The binder covered a patch of the (2Fe-2S)-binding protein from Rhizorhabdus dicambivorans formed by short strands and neighbouring loops, where nonpolar side chains lay among lysines and arginines. Changes in binding, like the structures themselves, were computed predictions and not observations.

Target sequence: MLAADRQSHPMPGEIVPEQKFVPTISFTDVPSGKYVRHVVEGHDLLISRLRDDIYVVENLCSHQRQPLARGRIVGGSIACPVHGGMFDLRTGCAVKFPASRPIRIYASRVVDGIVEVDVGGA

Starting binder, a 93-residue minibinder: SEAEELFFRLDKRVKELAGELSEFVEVAGPINGDPVKVYYNPGGNDDYDDWKEIPLDLEAQRELLEELEKVSSPEELMRVLEEFEREYGRPLQ

The predicted pose of the binder on its target:
Amino acid sequence: MLAADRQSHPMPGEIVPEQKFVPTISFTDVPSGKYVRHVVEGHDLLISRLRDDIYVVENLCSHQRQPLARGRIVGGSIACPVHGGMFDLRTGCAVKFPASRPIRIYASRVVDGIVEVDVGGA
Amino acid sequence: SEAEELFFRLDKRVKELAGELSEFVEVAGPINGDPVKVYYNPGGNDDYDDWKEIPLDLEAQRELLEELEKVSSPEELMRVLEEFEREYGRPLQ
Repeated sequence: MLAADRQSHPMPGEIVPEQKFVPTISFTDVPSGKYVRHVVEGHDLLISRLRDDIYVVENLCSHQRQPLARGRIVGGSIACPVHGGMFDLRTGCAVKFPASRPIRIYASRVVDGIVEVDVGGA
Repeated sequence: SEAEELFFRLDKRVKELAGELSEFVEVAGPINGDPVKVYYNPGGNDDYDDWKEIPLDLEAQRELLEELEKVSSPEELMRVLEEFEREYGRPLQ
């Protein structure tokens, strides 16, 4: 039995959440353990790479709504440069006080060497 | 709470000891019932694969704090963390 198909080909007549993958940066522009800030269609993103996987989060700390950019990566998390709260880049979950609520994550994929991010939302 | 006080004492002591290695060590937690964790990079570099994660229950946190009160340098901090990593460590995902 093949795994349940989450494919890009939904069943006929099925209503899927609207997706909008837009191109951003080259995969090779993000070294492992690093991130690049990218703004596209009003979304302020941190596009990170951990080994060969891309993870995209909103550039907004859930504690007092401060930018996360300029924060350092610590073991797969990003530390907010303002108050030191941390978030897991893969899940968006808070991992260090004073952070407590998660940050928004974005679906992403790599197509022909370009990171595409789903900015369709809800 | 006693768990929050222990976390703050540990975080403070690690910051005091880290010196020039401060960007290569961080105490995280406690969040939503998750354990406190120490992240550290014994290589002192930006290689993601060199970061280590040390999950600590309350007793391990007390043990670590007790050991860190006996030391005074970033190098000693890293050696104690390497010992605790051998005991409690987990690979990064």

Each mutant was made by swapping binder residues in the running best, initially the starting design.

## Mutant I31P/Y48D

Both swaps fell in binder loops, where I31 had rested against target A94, V95 and K96, and Y48 against target L50 and R51. In summary, predicted binding moved sharply downward, and no reliable complex was obtained. Proline restricts the backbone and aspartate replaces a broad ring with a small charged group, so either could have been responsible.

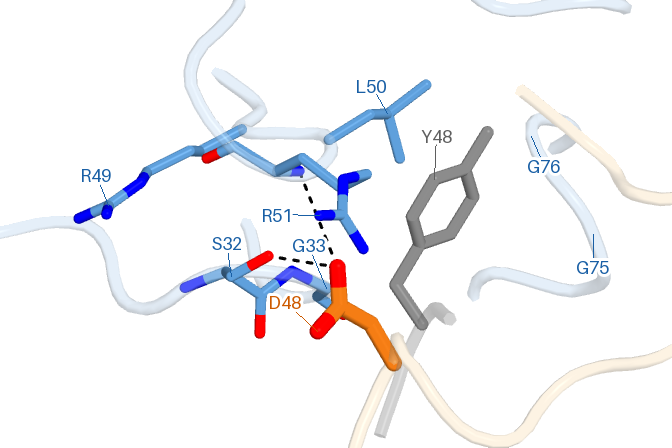
Y48D near target L50, R51 and G75, with the old side chain gray, the new one orange and target residues blue. In every panel, a dashed line is a polar contact in that particular model; some don't hold up in repeat predictions, and the text doesn't count them.

## Mutant E26V/Y39F/P74L/E82R

On the binder's strands, E26 had formed salt bridges with target R72 and K96, and both E26 and Y39 had lain against target V74 and M86. Binder P74 and E82, in the third helix, had no lasting contact. The finding was that predicted binding improved, and all four swaps were carried forward.

V26 gave up the salt bridges but stayed on target V74 and M86, while F39 kept those partners and added target G75. Shedding a carboxylate and a hydroxyl probably suited this nonpolar patch. The helical swaps remained off the interface, although their contribution could not be excluded.

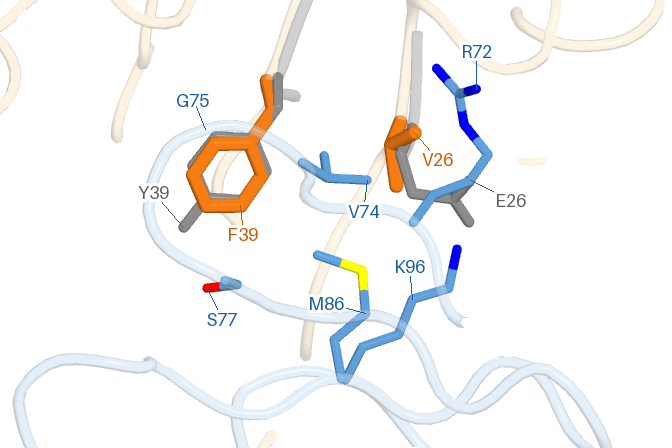
E26V and Y39F near target R72, V74, M86 and K96.

## Mutant E23P/V26F/D46E/Y48D

Binder E23 had paired with target R72, and D46 with target K34. V26 had covered target V74 and M86, and Y48 had met target L50, R51 and G75. Versus the running best, this mutant was predicted to be much the weaker binder. It could not be placed with confidence, and with charge pairs and nonpolar contacts altered together, no single cause emerged.

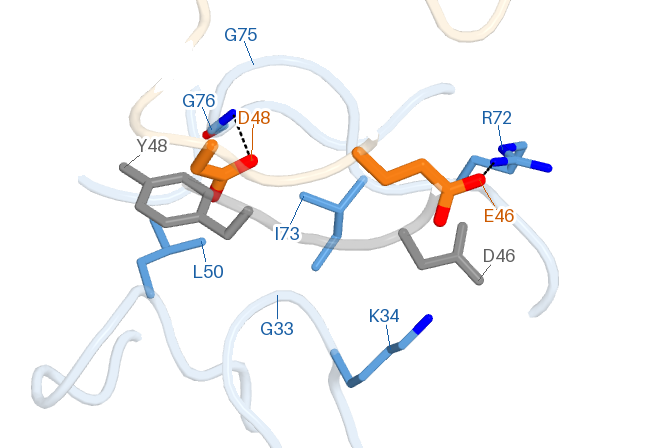
Y48D and D46E near target K34, L50, R72 and G75.

## Mutant G29L/K52R

Binder G29, in a loop, had made a backbone-to-backbone hydrogen bond with target V95, while K52, in the third strand, had no regular partner. The swaps left predicted affinity about unchanged and were not kept.

L29 bonded to the backbone of target F97 instead and leaned on that residue, as did binder F7 and I31. However, target K96 lost its salt bridge to binder D11 and its hydrogen bond to binder V27. Gains and losses may have cancelled.

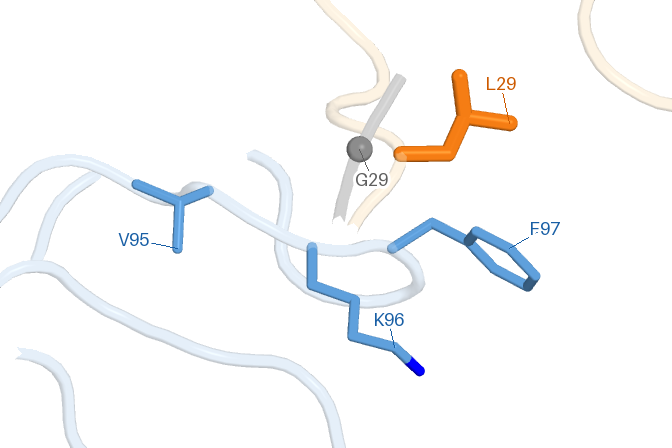
G29L near target V95, K96 and F97.

## Mutant F39Y/D46N

Binder F39 had sat against target V74, G75 and M86, and D46, in a loop, had been paired with target K34. The modelled interaction lost considerable strength against the running best.

Y39 held no persistent contact, and the neutral N46 lost the salt bridge, only brushing target I73 and G75. Tyrosine had reached the nonpolar patch in the starting design, so the hydroxyl alone was an incomplete explanation, and the missing charge pair may also have mattered.

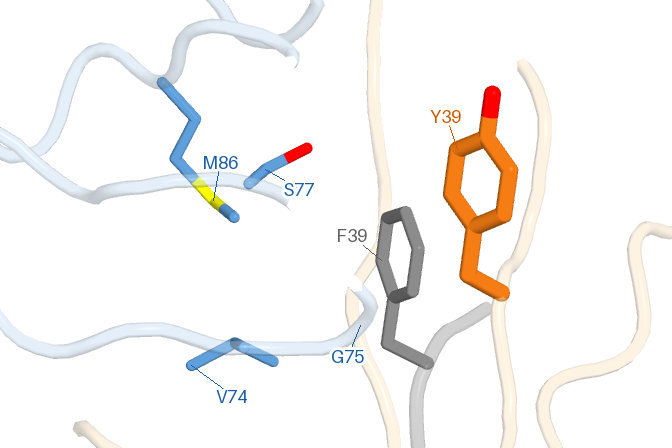
F39Y near target V74, G75, S77 and M86.

## Mutant F7E/A28V/G29P/Y48W

Binder F7, in the first helix, had no stable contact, and A28 had only grazed target V95 and K96. G29 had bonded to the backbone of target V95, and Y48 had met target L50, R51 and G75. In the model, this mutant behaved as a severely compromised binder with no dependable placement. Proline lacks an amide hydrogen and may have disrupted the backbone pairing, though the added bulk at positions 28 and 48 was also suspect.

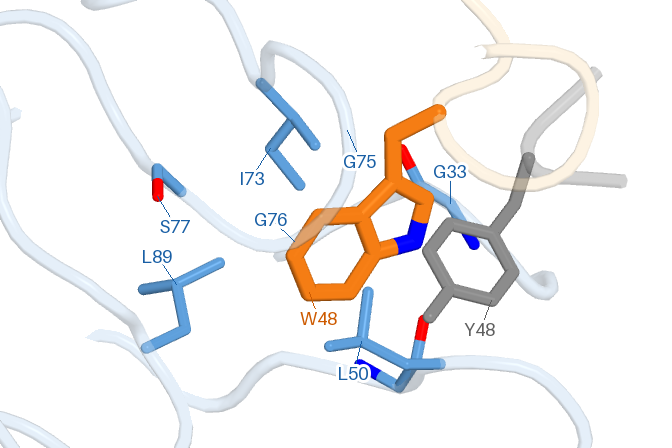
Y48W, laid onto the earlier design's pose, near target L50, I73 and G75.

## Mutant V27Y/N32L/F39K/Y48Q

The backbone of binder V27 had hydrogen-bonded to target K96, and N32 had lightly touched target S100. F39 and Y48 had covered the areas around target V74 and L50, respectively. The predicted direction of binding was steeply downward, and the complex was left undefined. Two contacting rings were removed at once, and lysine plausibly suited a nonpolar site among basic residues poorly.

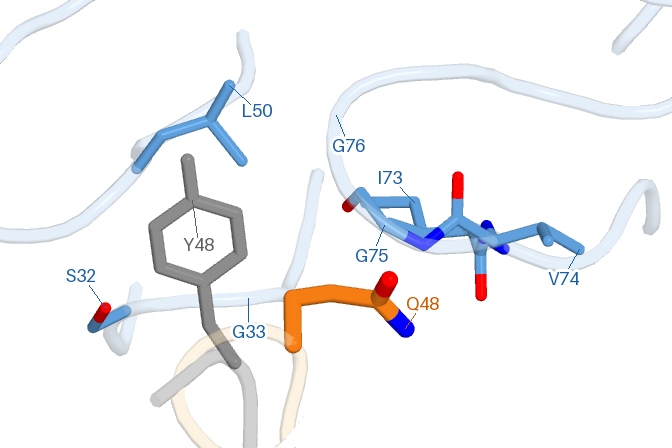
Y48Q, laid onto the earlier design's pose, near target L50, V74 and G75.

## Mutant E23D/F24L/I31Q/Y48R

In the binder's loops, E23 had paired with target R72, which F24 just reached. I31 had lain along target A94, V95 and K96, and Y48 beside target L50, R51 and G75. The conclusion was that predicted binding deteriorated greatly, with no trustworthy pose. Glutamine put a polar group in a largely nonpolar contact and arginine brought like charge toward target R51, either of which may have hurt.

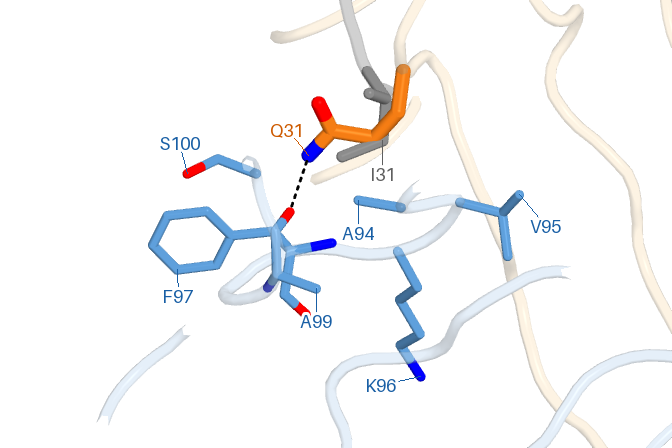
I31Q near target A94, V95, K96 and F97.

## Mutant E5R/F24Y/V26E/F39Y

Binder E5 had no lasting contact, F24 had skimmed target R72, and V26 and F39 had shared target V74 and M86. Compared with the running best, this was probably a far weaker binder, by prediction.

Positions 26 and 39 had reverted to their starting residues. E26 regained its salt bridges with target R72 and K96, but binder D46 lost its own with target K34, and neither R5 nor Y24 engaged the target. The result supported the inference that nonpolar cover of target V74 and M86 was worth more than the restored charge pairs.

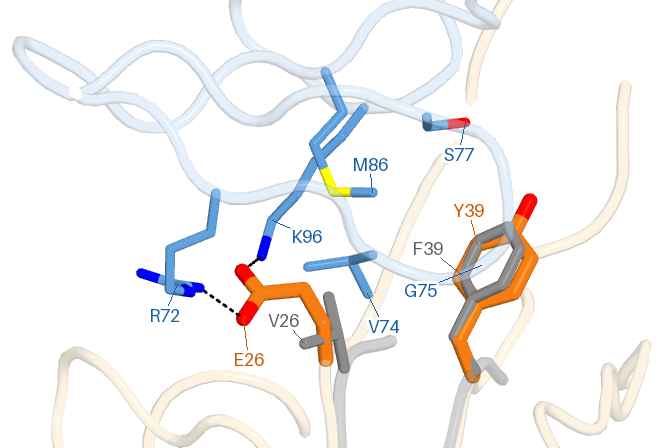
V26E and F39Y near target R72, V74, M86 and K96.

## Mutant E23P/V26F/P35L/Y48D

Binder E23 had engaged target R72, V26 target V74 and M86, and Y48 target L50, R51 and G75, whereas P35 had no regular partner. These swaps lowered predicted affinity greatly and gave no credible arrangement of the chains. E23P/V26F/Y48D had now fared badly both with and without D46E, which pointed to the shared swaps without distinguishing among them.

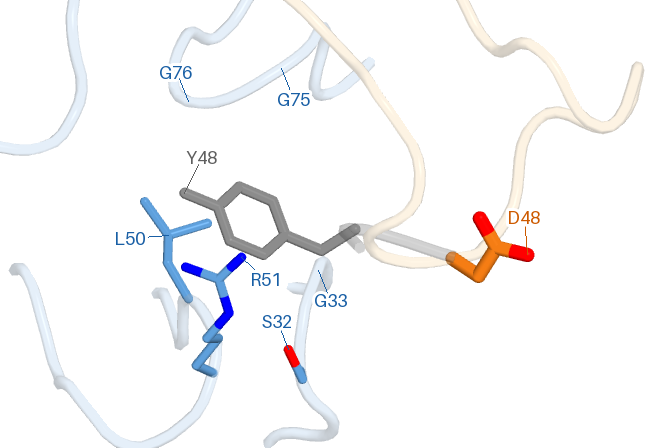
Y48D, laid onto the earlier design's pose, near target L50, R51 and G75.

## Mutant F24Y/V27L/I31V/Y48F

Binder F24 had grazed target R72, and V27 had bonded through its backbone to target K96. I31 had adjoined target A94, V95 and K96, and Y48 target L50, R51 and G75. The computed interaction lost strength against the running best.

L27, V31 and F48 all retained their predecessors' partners, with F48 adding target G76, while Y24 made no sustained contact. These conservative swaps largely preserved the interface, and the contacts did not explain the decline.

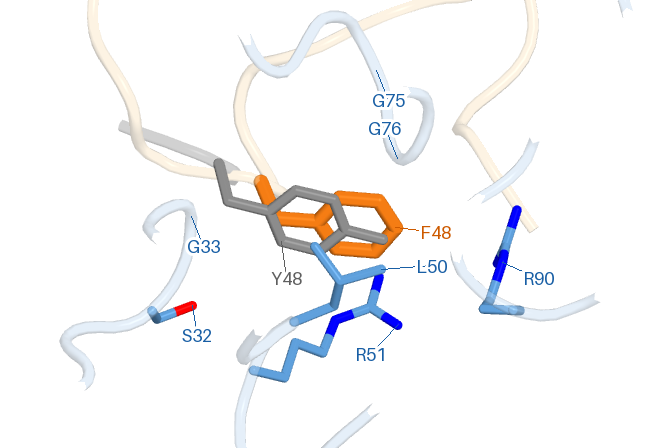
Y48F near target L50, R51, G75 and G76.

## Mutant F7N/V26A

Binder F7 had no stable contact, and V26 had spanned target V74 and M86. The mutant was predicted to behave as a badly compromised binder.

A26 still reached target M86 but no longer V74, suggesting that alanine was too small to cover the patch. N7 made no contact, although removing a helical phenylalanine could have affected the binder's own fold.

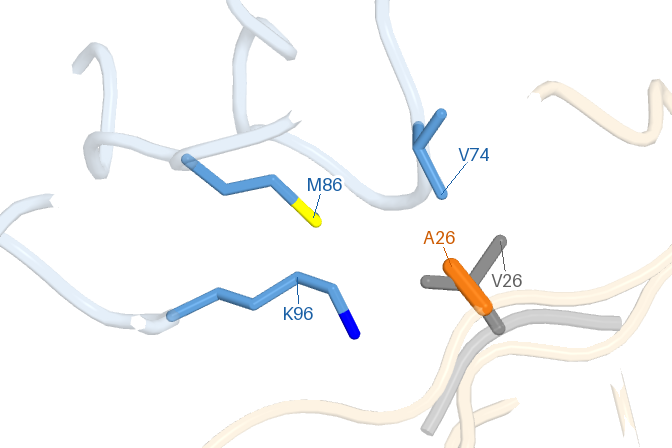
V26A near target V74, M86 and K96.

## Mutant F24M/F39W

Binder F24 had been at the edge of target R72, and F39 had covered target V74, G75 and M86. Overall, computed binding shifted strongly downward.

M24 had no lasting partner, and W39 lay against target S77 and V95 in place of the earlier patch. The larger indole probably did not fit where the phenyl ring had.

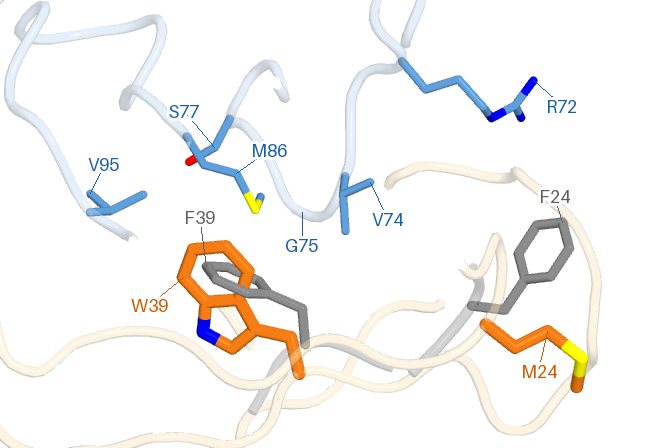
F39W and F24M near target R72, V74, S77, M86 and V95.

## Mutant G29L/P35E

Binder G29 had been bonded to the backbone of target V95, and P35, also in a loop, had no persistent contact. The outcome was that predicted binding improved greatly, and both swaps entered the running best.

L29 again bonded to the backbone of target F97 and rested against it, now alongside binder F7 and F8, while P30 met target V95. The links from binder D11 and V27 to target K96 were again lost. Nonpolar enclosure of target F97 plausibly helped, but G29L had brought no net gain when paired with K52R. E35 made no steady contact, so the interface did not fully account for the difference. Removing the proline may have freed the loop, or K52R may have masked a benefit.

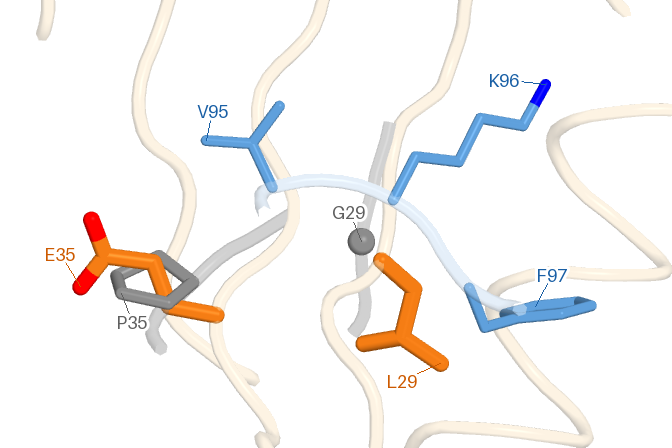
G29L and P35E with target V95, K96 and F97.

## Mutant V26I/L29F

Binder V26 had covered target V74 and M86, and L29 had engaged target F97 through both backbone and side chain. Relative to the new running best, this mutant was expected to be a much weaker binder.

I26 left its patch for target K96, and F29 kept only the backbone bond. Binder F8 lost target F97, D46 switched from target K34 to R72, and E53 lost a salt bridge with target R90. The larger side chains seemed to have shifted the whole interface.

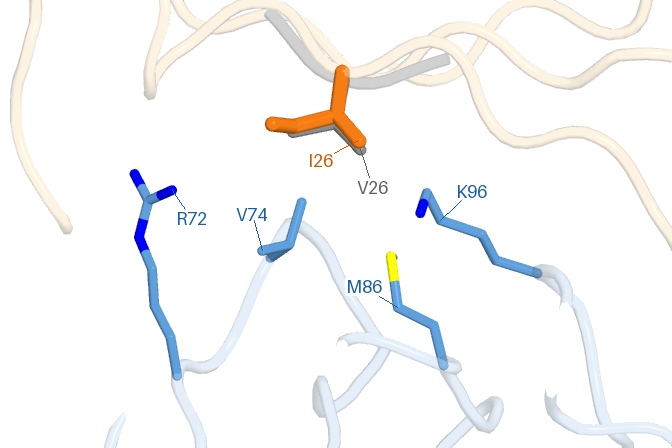
V26I near target R72, V74, M86 and K96.

## Mutant F7L/A28V

Binder F7 now lay against target K96 and F97, and A28, in the first strand, against target K96. The swaps sharply reduced predicted affinity, and no binding mode could be assigned with confidence. Both mutants containing A28V had ended this way, hinting at little room for a branched side chain, though loss of the F7 ring could also have contributed.

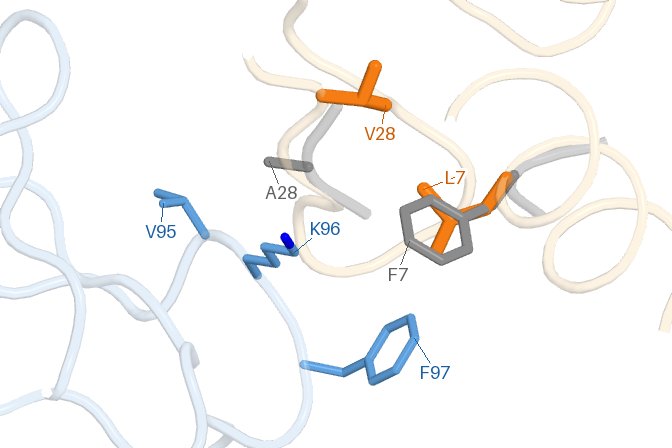
A28V and F7L, laid onto the earlier design's pose, near target V95, K96 and F97.

## Mutant Y48H/D49N

Binder Y48 had met target L50, R51 and G75, and its neighbour D49 had formed a salt bridge with target R51. The predicted interaction lost much of the strength of the running best.

H48 touched target G33, L50, I73 and G75 and hydrogen-bonded to the backbone of target R49 and G75. N49 hydrogen-bonded to target S32 and R51, but the salt bridge was gone. The added hydrogen bonds apparently did not compensate for the lost charge pair and the smaller ring.

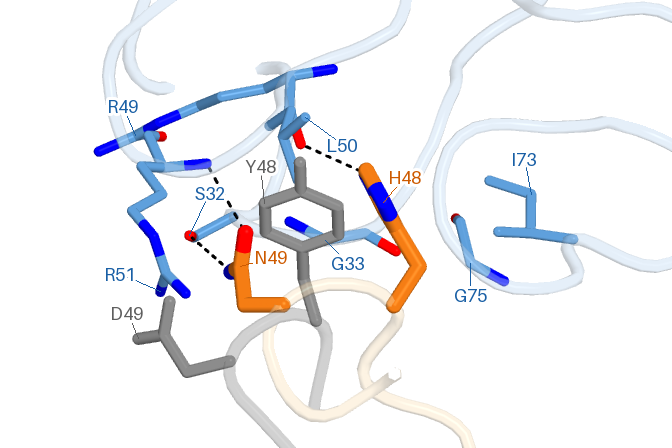
Y48H and D49N near target S32, L50, R51 and G75.

## The best design and the target's preferences

The best design carried E26V/G29L/P35E/Y39F/P74L/E82R. It was predicted to bind far better than the starting design, with a confidently modelled interface.

Final sequence: SEAEELFFRLDKRVKELAGELSEFVVVALPINGDEVKVFYNPGGNDDYDDWKEIPLDLEAQRELLEELEKVSSLEELMRVLREFEREYGRPLQ

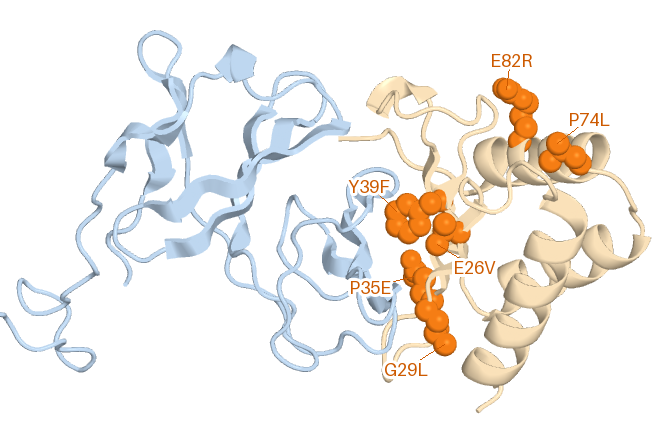
The whole final complex, with the target pale blue, the binder pale orange and side chains that differ from the start as orange spheres.

The predictions favored closely fitted nonpolar side chains at two sites. Target V74 and M86 were best covered by valine at binder position 26 and phenylalanine at 39, since mutants with smaller, larger or more polar residues there all fared worse. Target F97 was best met by leucine at binder position 29, with its backbone hydrogen bond, supported by F7 and F8 and accompanied by glutamate at 35. A small alanine at binder position 28 and isoleucine at 31 were retained nearby.

Elsewhere, the predictions favored tyrosine at binder position 48, against target L50, R51 and G75, with binder W51 on target V74 and G75. Acidic binder residues D46, D49 and E53 complemented target K34, R51 and R90, respectively. The changes to avoid appeared to be charge or extra bulk at binder positions 26 and 39, new prolines in contacting loops, replacement of Y48, and neutralization of D46 or D49. Because every mutant combined several swaps, these preferences remained inferences from the predicted pattern.